Mutating a minibinder against a Vibrio molecular chaperone

The target is a molecular chaperone from Vibrio, or possibly one domain of it: MKMKLKLMTAMSALLVSVSTQAMSINDLMLVNSEALEGKAGIFTLSNSDDITYFLKTSVSKIEVRNNQIIKTPYTRDNLQQWDIALKPSKLVVEPRMIKELMVEEICGSRCGDDRDRVYQINIEPVAYERENEKQSKVNMMFGFAPYYVIPAKTSHVEYQLDYDGKNLRVNNTGNTIINLIIDQCQGKTTEELKALQEDKYKRCRITYSVIAGRDRQLLLPPELRKSNLEVIILNHDETVREERTVRSR

The starting minibinder is: MNDDIKGKIYVVFPLYFKNGKREIVRVYPDEDVNPDELILKRYEKATEEGKKLAEEALKELKKLLKQ

This is the structural model for those sequences.
């Protein structure tokens, strides 16, 4: 009796997930640590709807210059500069089907391996009219713009941290993306943690990602604004792990 | 909280304007922008039906961000 009620509660959580009948994607950021060994990246697209979706794709290269993110679209006019290609570049996803979008490296030796390479992939539904379908009620569809990262062959993690009691400055002077974890959840119960993490202004744990060459000011949630800040810095595969105490001012 | 590279889910829909034009609109998540103010300014020349569609698109985007 009581164990069946707990099972029904878990099943109710699954029912809430089904309320999103549309296209979905498995990841909004894919870090492919095996890309330099020739392994393609894979995004998985799922159609939980009753209609077919026609998807077009595009790629932009992401670079950092003078603390600015520069986004360079791949076009037919710059084919010789393409580092990656998508296969397929257009997808048809029938009702209830799952399709893969592969990301292959095409630059050979032209692409270096001494810094992260970052790309944004855009996956967008195409509006079309089908024979015998009305265009009347819902023309609203979802697009996806995930990031694809090929990490540097060797992580060189270098950074500056400064903290003023409210903002954490992170200057990533290395060659690779870093993740910063700030965790002040010590001594809290499981119930307290669940309530705190649901409110973005009361979170006691947060992760920030800072790409190489960026100098960021990160506004901390109020719960994390302590006089001493304990920060864990990780590279993409956590082979570099550093802990820092950052004092205010 | 702004990651340098945070992937996006966005909404795509047609918007009908009073002058008879139709444009494909893309609405991206924006944590720092008042959606009601944005709709009033950006879509002022849209038909009333178009404004309603834009409001629905923003509501759907907010649902996705809570997941």
């Amino acid at each position: 009796m009581k164990m069946k009620l707990k099972l029904m509660t878990a099943m109710s959580a699954l029912l809430v997930s089904v309320s999103t009948q549309a296209m979905s994607i498995n990841d909004l950021m894919l870090v492919n640590s095996e890309a330099l060994e020739g392994k393609a990246g894979i995004f998985t697209l799922s159609n939980s709807d009753d209609i077919t979706y026609f998807l077009k794709t595009s790629v932009s290269k992401i670079e950092v210059r003078n603390n600015q993110i520069i986004k360079t679209p791949y076009t037919r006019d710059n084919l010789q500069q393409w580092d990656i290609a998508l296969k397929p570049s257009k997808l048809v996803v029938e009702p209830r089907m799952i399709k893969e979008l592969m990301v292959e490296e095409i630059c050979g030796s032209r692409c270096g391996d001494d810094r992260d390479r970052v790309y944004q992939i855009n996956i967008e539904p195409v509006a079309y009219e089908r024979e015998n379908e009305k265009q009347s009620k819902v023309n609203m569809m979802f697009g996806f713009a995930p990031y694809y990262v090929i990490p540097a062959k060797t992580s060189h993690v270098e950074y500056q941290l400064d903290y003023d009691g409210k903002n954490l400055r992170v200057n990533n002077t290395g060659n690779t993306i870093i993740n910063l974890i700030i965790d002040q959840c010590q001594g809290k119960t499981t119930e307290e943690l669940k309530a705190l993490q649901e409110d973005k202004y009361k979170r006691c744990r947060i992760t920030y990602s800072v790409i190489a060459g960026r100098d960021r000011q990160l506004l901390l949630p109020p719960e994390l604004r302590k006089s001493n800040l304990e920060v864990i810095i990780l590279n993409h595969d956590e082979t570099v792990r550093e802990e820092r105490t950052v004092r205010s001012r | 909280m702004n990651d340098d590279i945070k992937g996006k889910i966005y909404v795509v829909f047609p918007l009908y304007f009073k002058n008879g034009k139709r444009e494909i609109v893309r609405v991206y998540p924006d944590e720092d922008v008042n959606p009601d103010e944005l709709i009033l300014k950006r879509y002022e020349k849209a038909t009333e039906e178009g404004k309603k569609l834009a409001e629905e698109a923003l509501k759907e985007l907010k649902k996705l961000l809570k997941q």

All structures here are modelled, so every effect on binding is a prediction rather than a measurement.

Gain, loss or no change from Met1→Asn, at a binder loop position that grazes target Ile206 and Tyr208? No real change is predicted, and the starting sequence remains the working design. Asn1 only brushes target Arg216, suggesting that neither side chain contributes much.

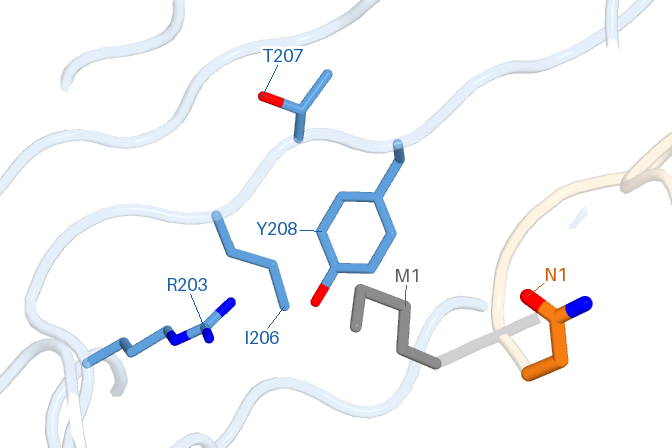
Met1→Asn near target Ile206 and Tyr208, with the old side chain gray, the new one orange and target residues blue. These views use one predicted model apiece and draw its polar contacts as dashes; the discussion ignores those that don't recur across predictions.

Would Asp3→Trp, Ile5→Phe and Tyr10→Val help or hurt? In the binder's opening loop, Asp3 hydrogen-bonds to the backbone of target Ser209, and Ile5 nestles among target Met29, Val118, Tyr147, Ile177 and Ile211. On its first strand, Tyr10 hydrogen-bonds to target Asn122 and Glu124. They hurt badly in the prediction, and no reliable binding arrangement emerges. Crowding in the loop or loss of the tyrosine hydroxyl could be responsible.

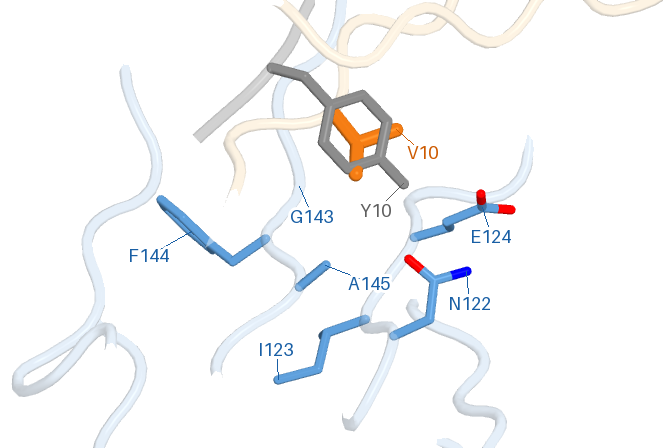
Tyr10→Val near target Asn122, Glu124 and Phe144.

Should I prioritize Ile9→Thr, where the binder's first strand rests against target Leu28, Phe142 and Phe144? Yes; predicted binding rises, and this mutant becomes the working design. Thr9 keeps both phenylalanine contacts and leaves target Leu28. Threonine's branched shape suits a strand, but the contacts do not explain the gain.

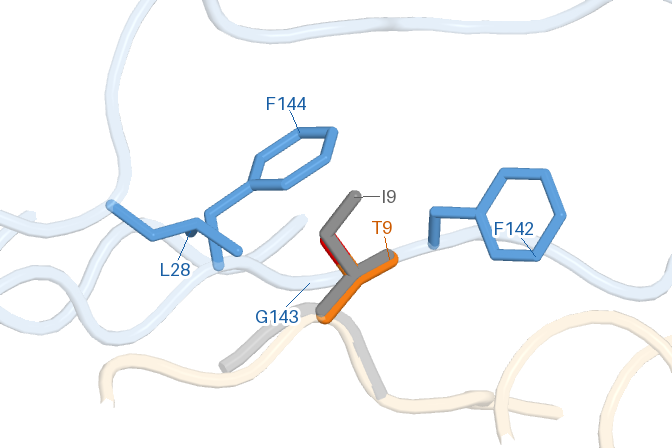
Ile9→Thr near target Leu28, Phe142 and Phe144.

Gain, loss or no change from Leu38→Lys, in the binder's first helix, with no lasting target contact? A predicted loss. Lys38 makes no lasting contact either, so the effect may act through the binder's own fold.

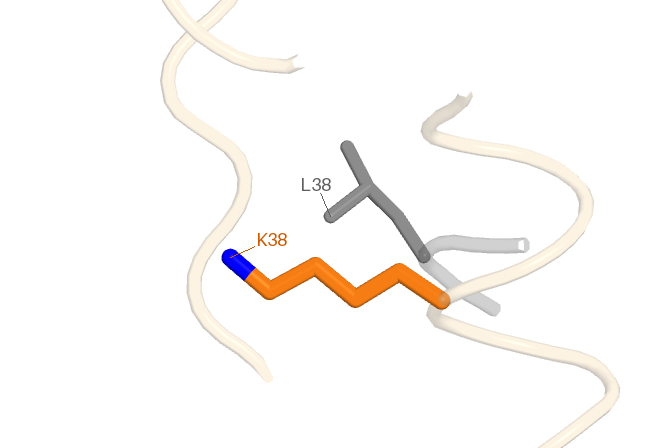
Leu38→Lys, with the old binder overlaid on the new pose and no target residue close enough to draw.

Would Glu60→Lys help or hurt, where the binder's second helix meets target Met140 and Phe142? It is predicted to hurt. Lys60 keeps only the phenylalanine contact, so reduced packing on the methionine may be the cost.

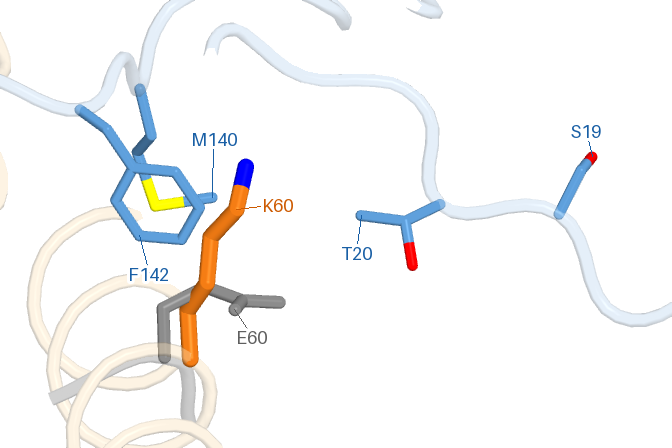
Glu60→Lys near target Met140 and Phe142.

Should I prioritize Lys6→Arg, Tyr10→Phe and Ala57→Glu? Binder Lys6 and Ala57 skim target Tyr147 and Met140 respectively, while Tyr10 hydrogen-bonds to target Asn122 and Glu124. No; predicted binding falls sharply. The binder shifts, Arg6 adds nothing evident and Glu57 finds no steady partner. Phe10 still packs but lacks the hydroxyl for those two bonds, a plausible cause that this mutant cannot isolate.

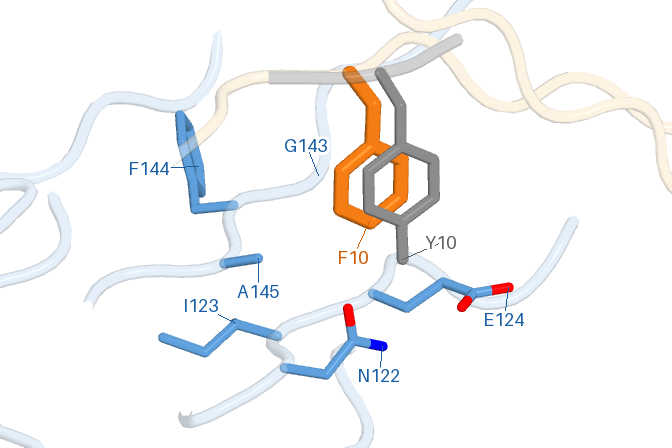
Tyr10→Phe near target Asn122, Glu124 and Phe144.

Gain, loss or no change from Lys8→Glu, where the binder's first strand pairs with the backbone of target Ala145? A computed loss. The backbone bond survives. Negative charge may be unwelcome here, though no contact shows why.

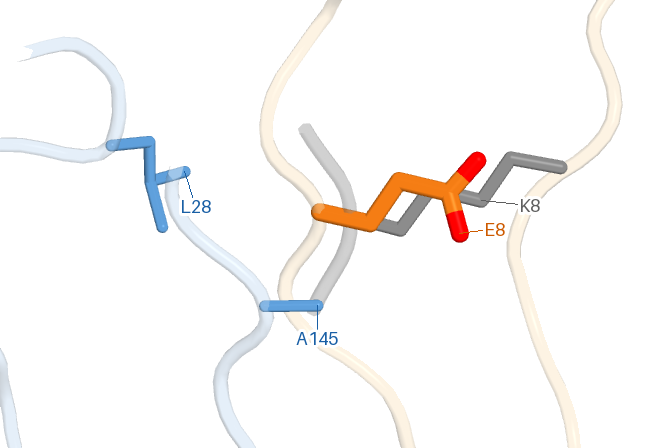
Lys8→Glu near target Leu28 and Ala145.

Would Ile5→Leu, Tyr16→Trp and Leu64→Trp help or hurt? Binder Ile5 occupies the hydrophobic patch around target Tyr147, while Tyr16 and Leu64 graze target Val138 and Phe142 respectively. They hurt modelled binding. Leu5 keeps the same partners, Trp16 reaches target Gln135, and Trp64 lies against target Phe142. The added contacts leave the loss unexplained.

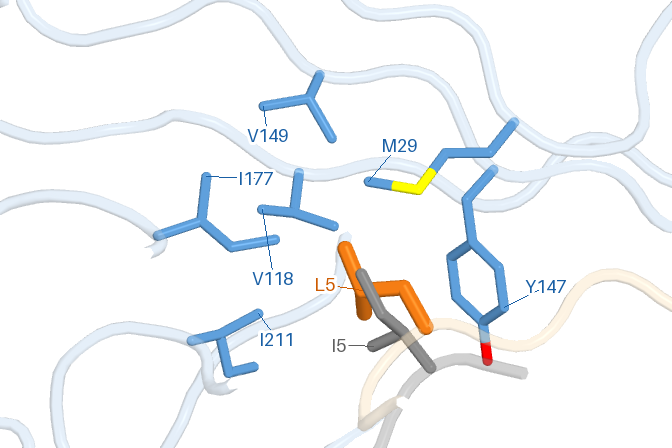
Ile5→Leu among target Met29, Val118, Tyr147, Ile177 and Ile211.

Should I prioritize Lys6→Val, where the binder's loop just reaches target Tyr147? No; expected binding falls. Val6 touches that tyrosine just as lightly, and binder Ala57 and Leu64 even gain packing. Perhaps this loop position prefers a flexible, polar side chain.

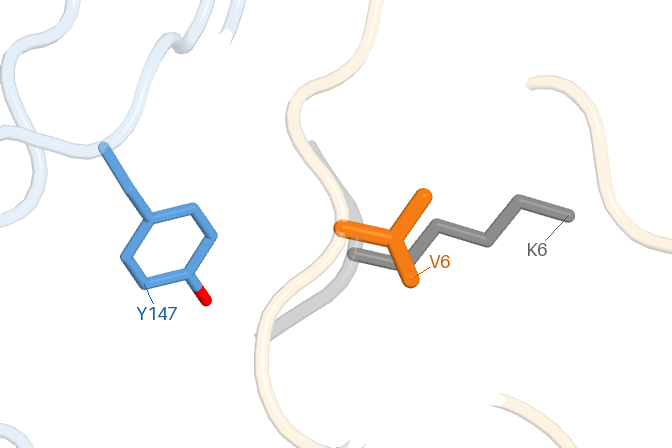
Lys6→Val beside target Tyr147.

Gain, loss or no change from Phe13→Ile, Arg22→Ile and Glu60→Lys? The binder's first-strand Phe13 rests on target Met140, its second-strand Arg22 grazes target Ala127, and its Glu60 meets target Met140 and Phe142. A predicted gain, and all three enter the working design. Ile13 makes only slight contact, Ile22 packs against target Ala127 and Tyr128, and Lys60 touches target Met140 while hydrogen-bonding to target Asn139. Binder Pro14 and Tyr16 also gain contacts. Since Glu60→Lys alone is unfavorable, its effect may depend on its neighbours, or the other mutations may outweigh it.

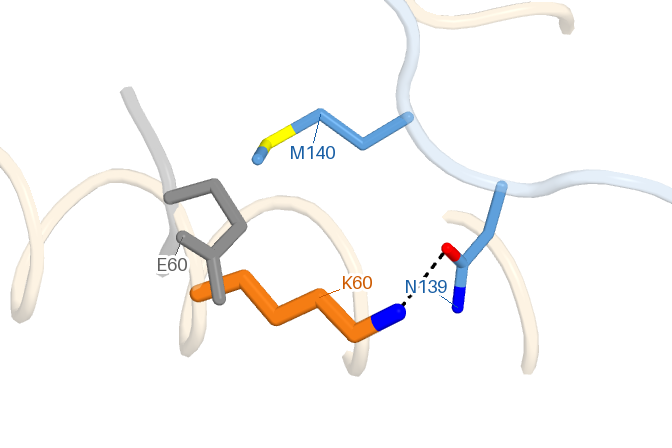
Glu60→Lys near target Asn139 and Met140, with the old binder overlaid on the new pose.

Would Asn2→Leu, Asp4→Glu and Val12→Arg help or hurt? Binder Asn2 bonds through its backbone to target Arg216. Asp4 forms salt bridges with target Arg214 and Arg216 and a hydrogen bond to the backbone of target Ile211, while Val12 lies against target Pro125 and Met141. They hurt predicted binding severely. Leu2 keeps its bond, and Glu4 keeps the bridges but loses the hydrogen bond. Arg12 gains a salt bridge with target Glu124, but binder Tyr10 loses its bond to that glutamate, and packing on target Met141 recedes. The new charge pair may displace better interactions.

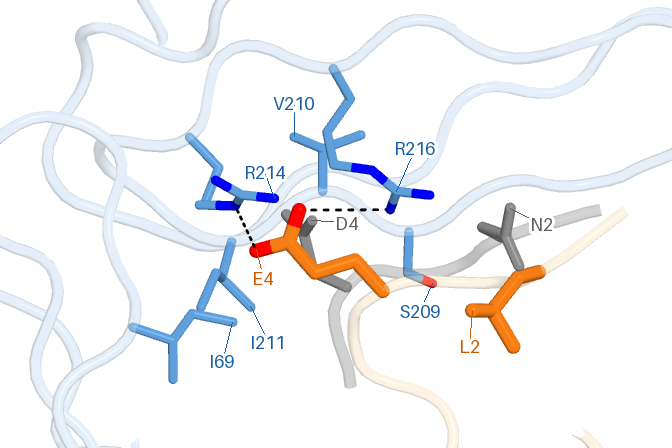
Asp4→Glu and Asn2→Leu near target Ile211, Arg214 and Arg216.

Should I prioritize Asp3→Lys, Glu49→His and Leu61→Pro? Binder Asp3 bonds to target Ser209; in the second helix, Glu49 forms a salt bridge with target Lys137 and Leu61 brushes target Met140. No; computed binding drops steeply. The hydrogen bond and salt bridge vanish, and the binder shifts. Proline, lacking a backbone NH, may also disrupt the helix.

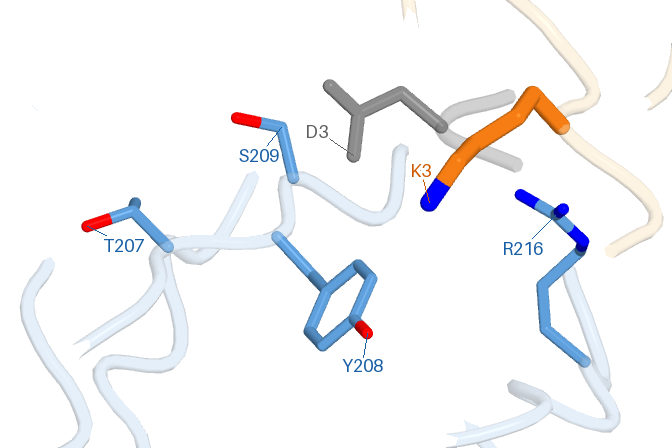
Asp3→Lys near target Ser209 and Arg216.

Gain, loss or no change from Ile13→Trp, Pro14→Val and Glu49→Lys? Binder Ile13 skims target Asn139 and Met140, Pro14 sits against target Ala127, Asn139 and Met141, and Glu49 pairs with target Lys137. A large predicted loss. Trp13 packs against target Val138 and Met140, and Val14 trades some packing for a backbone bond to target Asn139. Lys49 loses the salt bridge and may repel the target lysine, though any of the three could contribute.

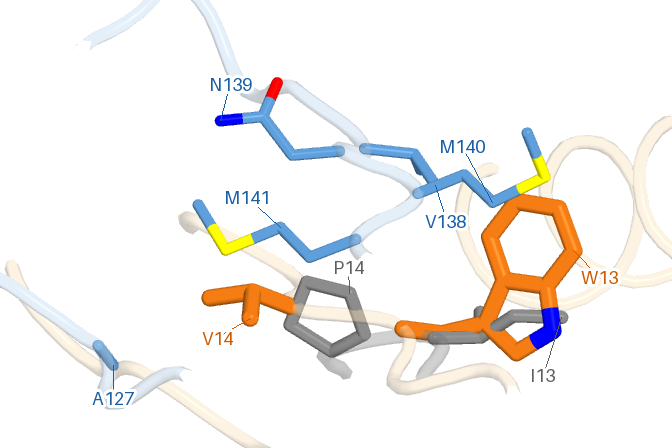
Pro14→Val and Ile13→Trp near target Ala127, Val138, Asn139 and Met140.

Would Lys8→Val, Thr9→Glu and Glu56→His help or hurt? Binder Lys8 pairs with target Ala145, Thr9 touches target Phe142 and Phe144, and helical Glu56 hydrogen-bonds to target Asn139. They are predicted to hurt greatly. Val8 and Glu9 keep those contacts, but His56 loses the bond and the binder shifts. Placing a carboxylate against two aromatic rings may also be costly.

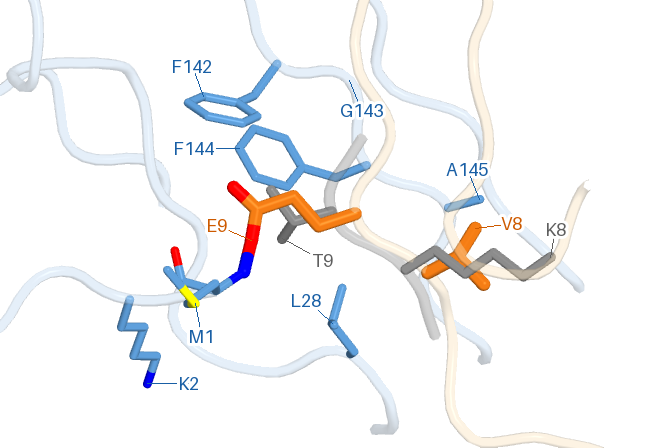
Thr9→Glu and Lys8→Val near target Phe142, Phe144 and Ala145.

Should I prioritize Asp3→Ser, Lys8→His and Val33→Lys? Binder Asp3 and Lys8 bond to the target backbone at Ser209 and Ala145 respectively, while loop residue Val33 has no lasting contact. Yes; predicted binding rises, and all three join the working design. His8 keeps its bond and adds packing on target Ala145. Ser3 touches only lightly, but binder Asn2 now pairs with the backbone of target Ser209 and meets target Ile206. Lys33 finds no steady partner. The extra packing and rearranged loop may both help.

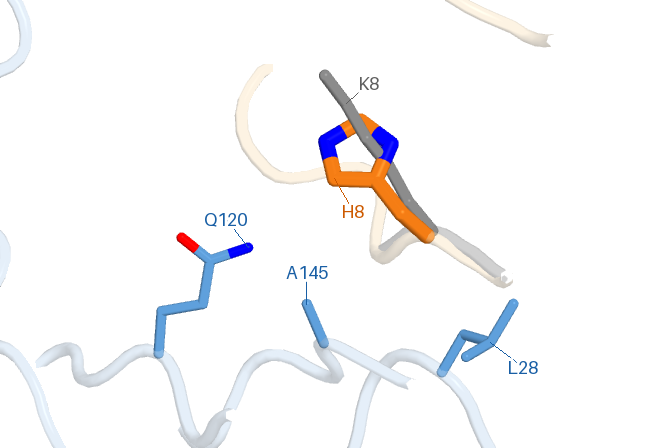
Lys8→His near target Leu28, Gln120 and Ala145.

The best design carries Asp3→Ser, Lys8→His, Ile9→Thr, Phe13→Ile, Arg22→Ile, Val33→Lys and Glu60→Lys. It has a confidently modelled interface and is predicted to bind far better than the start: MNSDIKGHTYVVIPLYFKNGKIEIVRVYPDEDKNPDELILKRYEKATEEGKKLAEEALKKLKKLLKQ

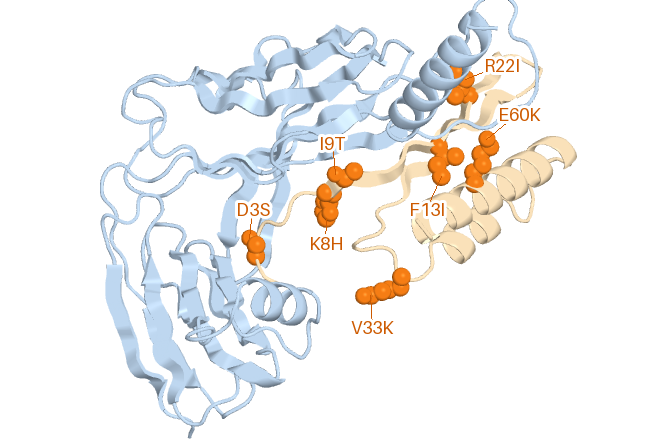
The final complex, with the target pale blue, the binder pale orange and side chains that differ from the start as orange spheres.

The predictions favor a binder strand, positions 8 to 16, whose backbone pairs with the target from Ala145 to Lys137. Along it they favor a small, uncharged Thr9 against target Phe142 and Phe144, Tyr10 with its hydroxyl at target Asn122 and Glu124, and compact Val12 and Pro14. In the binder's loop, short, acidic Asp4 suits target Arg214 and Arg216, and Ile5 suits the neighbouring hydrophobic patch. Binder Ile22 adds nonpolar contact with target Tyr128, while the second helix offers Glu49 near target Ser136 and Lys137 and leucines against target Val138, Met140 and Phe142.

Single mutations argue against valine at binder position 6, glutamate at 8 and lysine at 38. Less certainly, combined mutants argue against removing the Tyr10 hydroxyl, charging positions 9 or 12, lengthening Asp4, replacing Glu49 or putting proline in the second helix. Extra bulk and new contacts do not reliably improve predicted binding.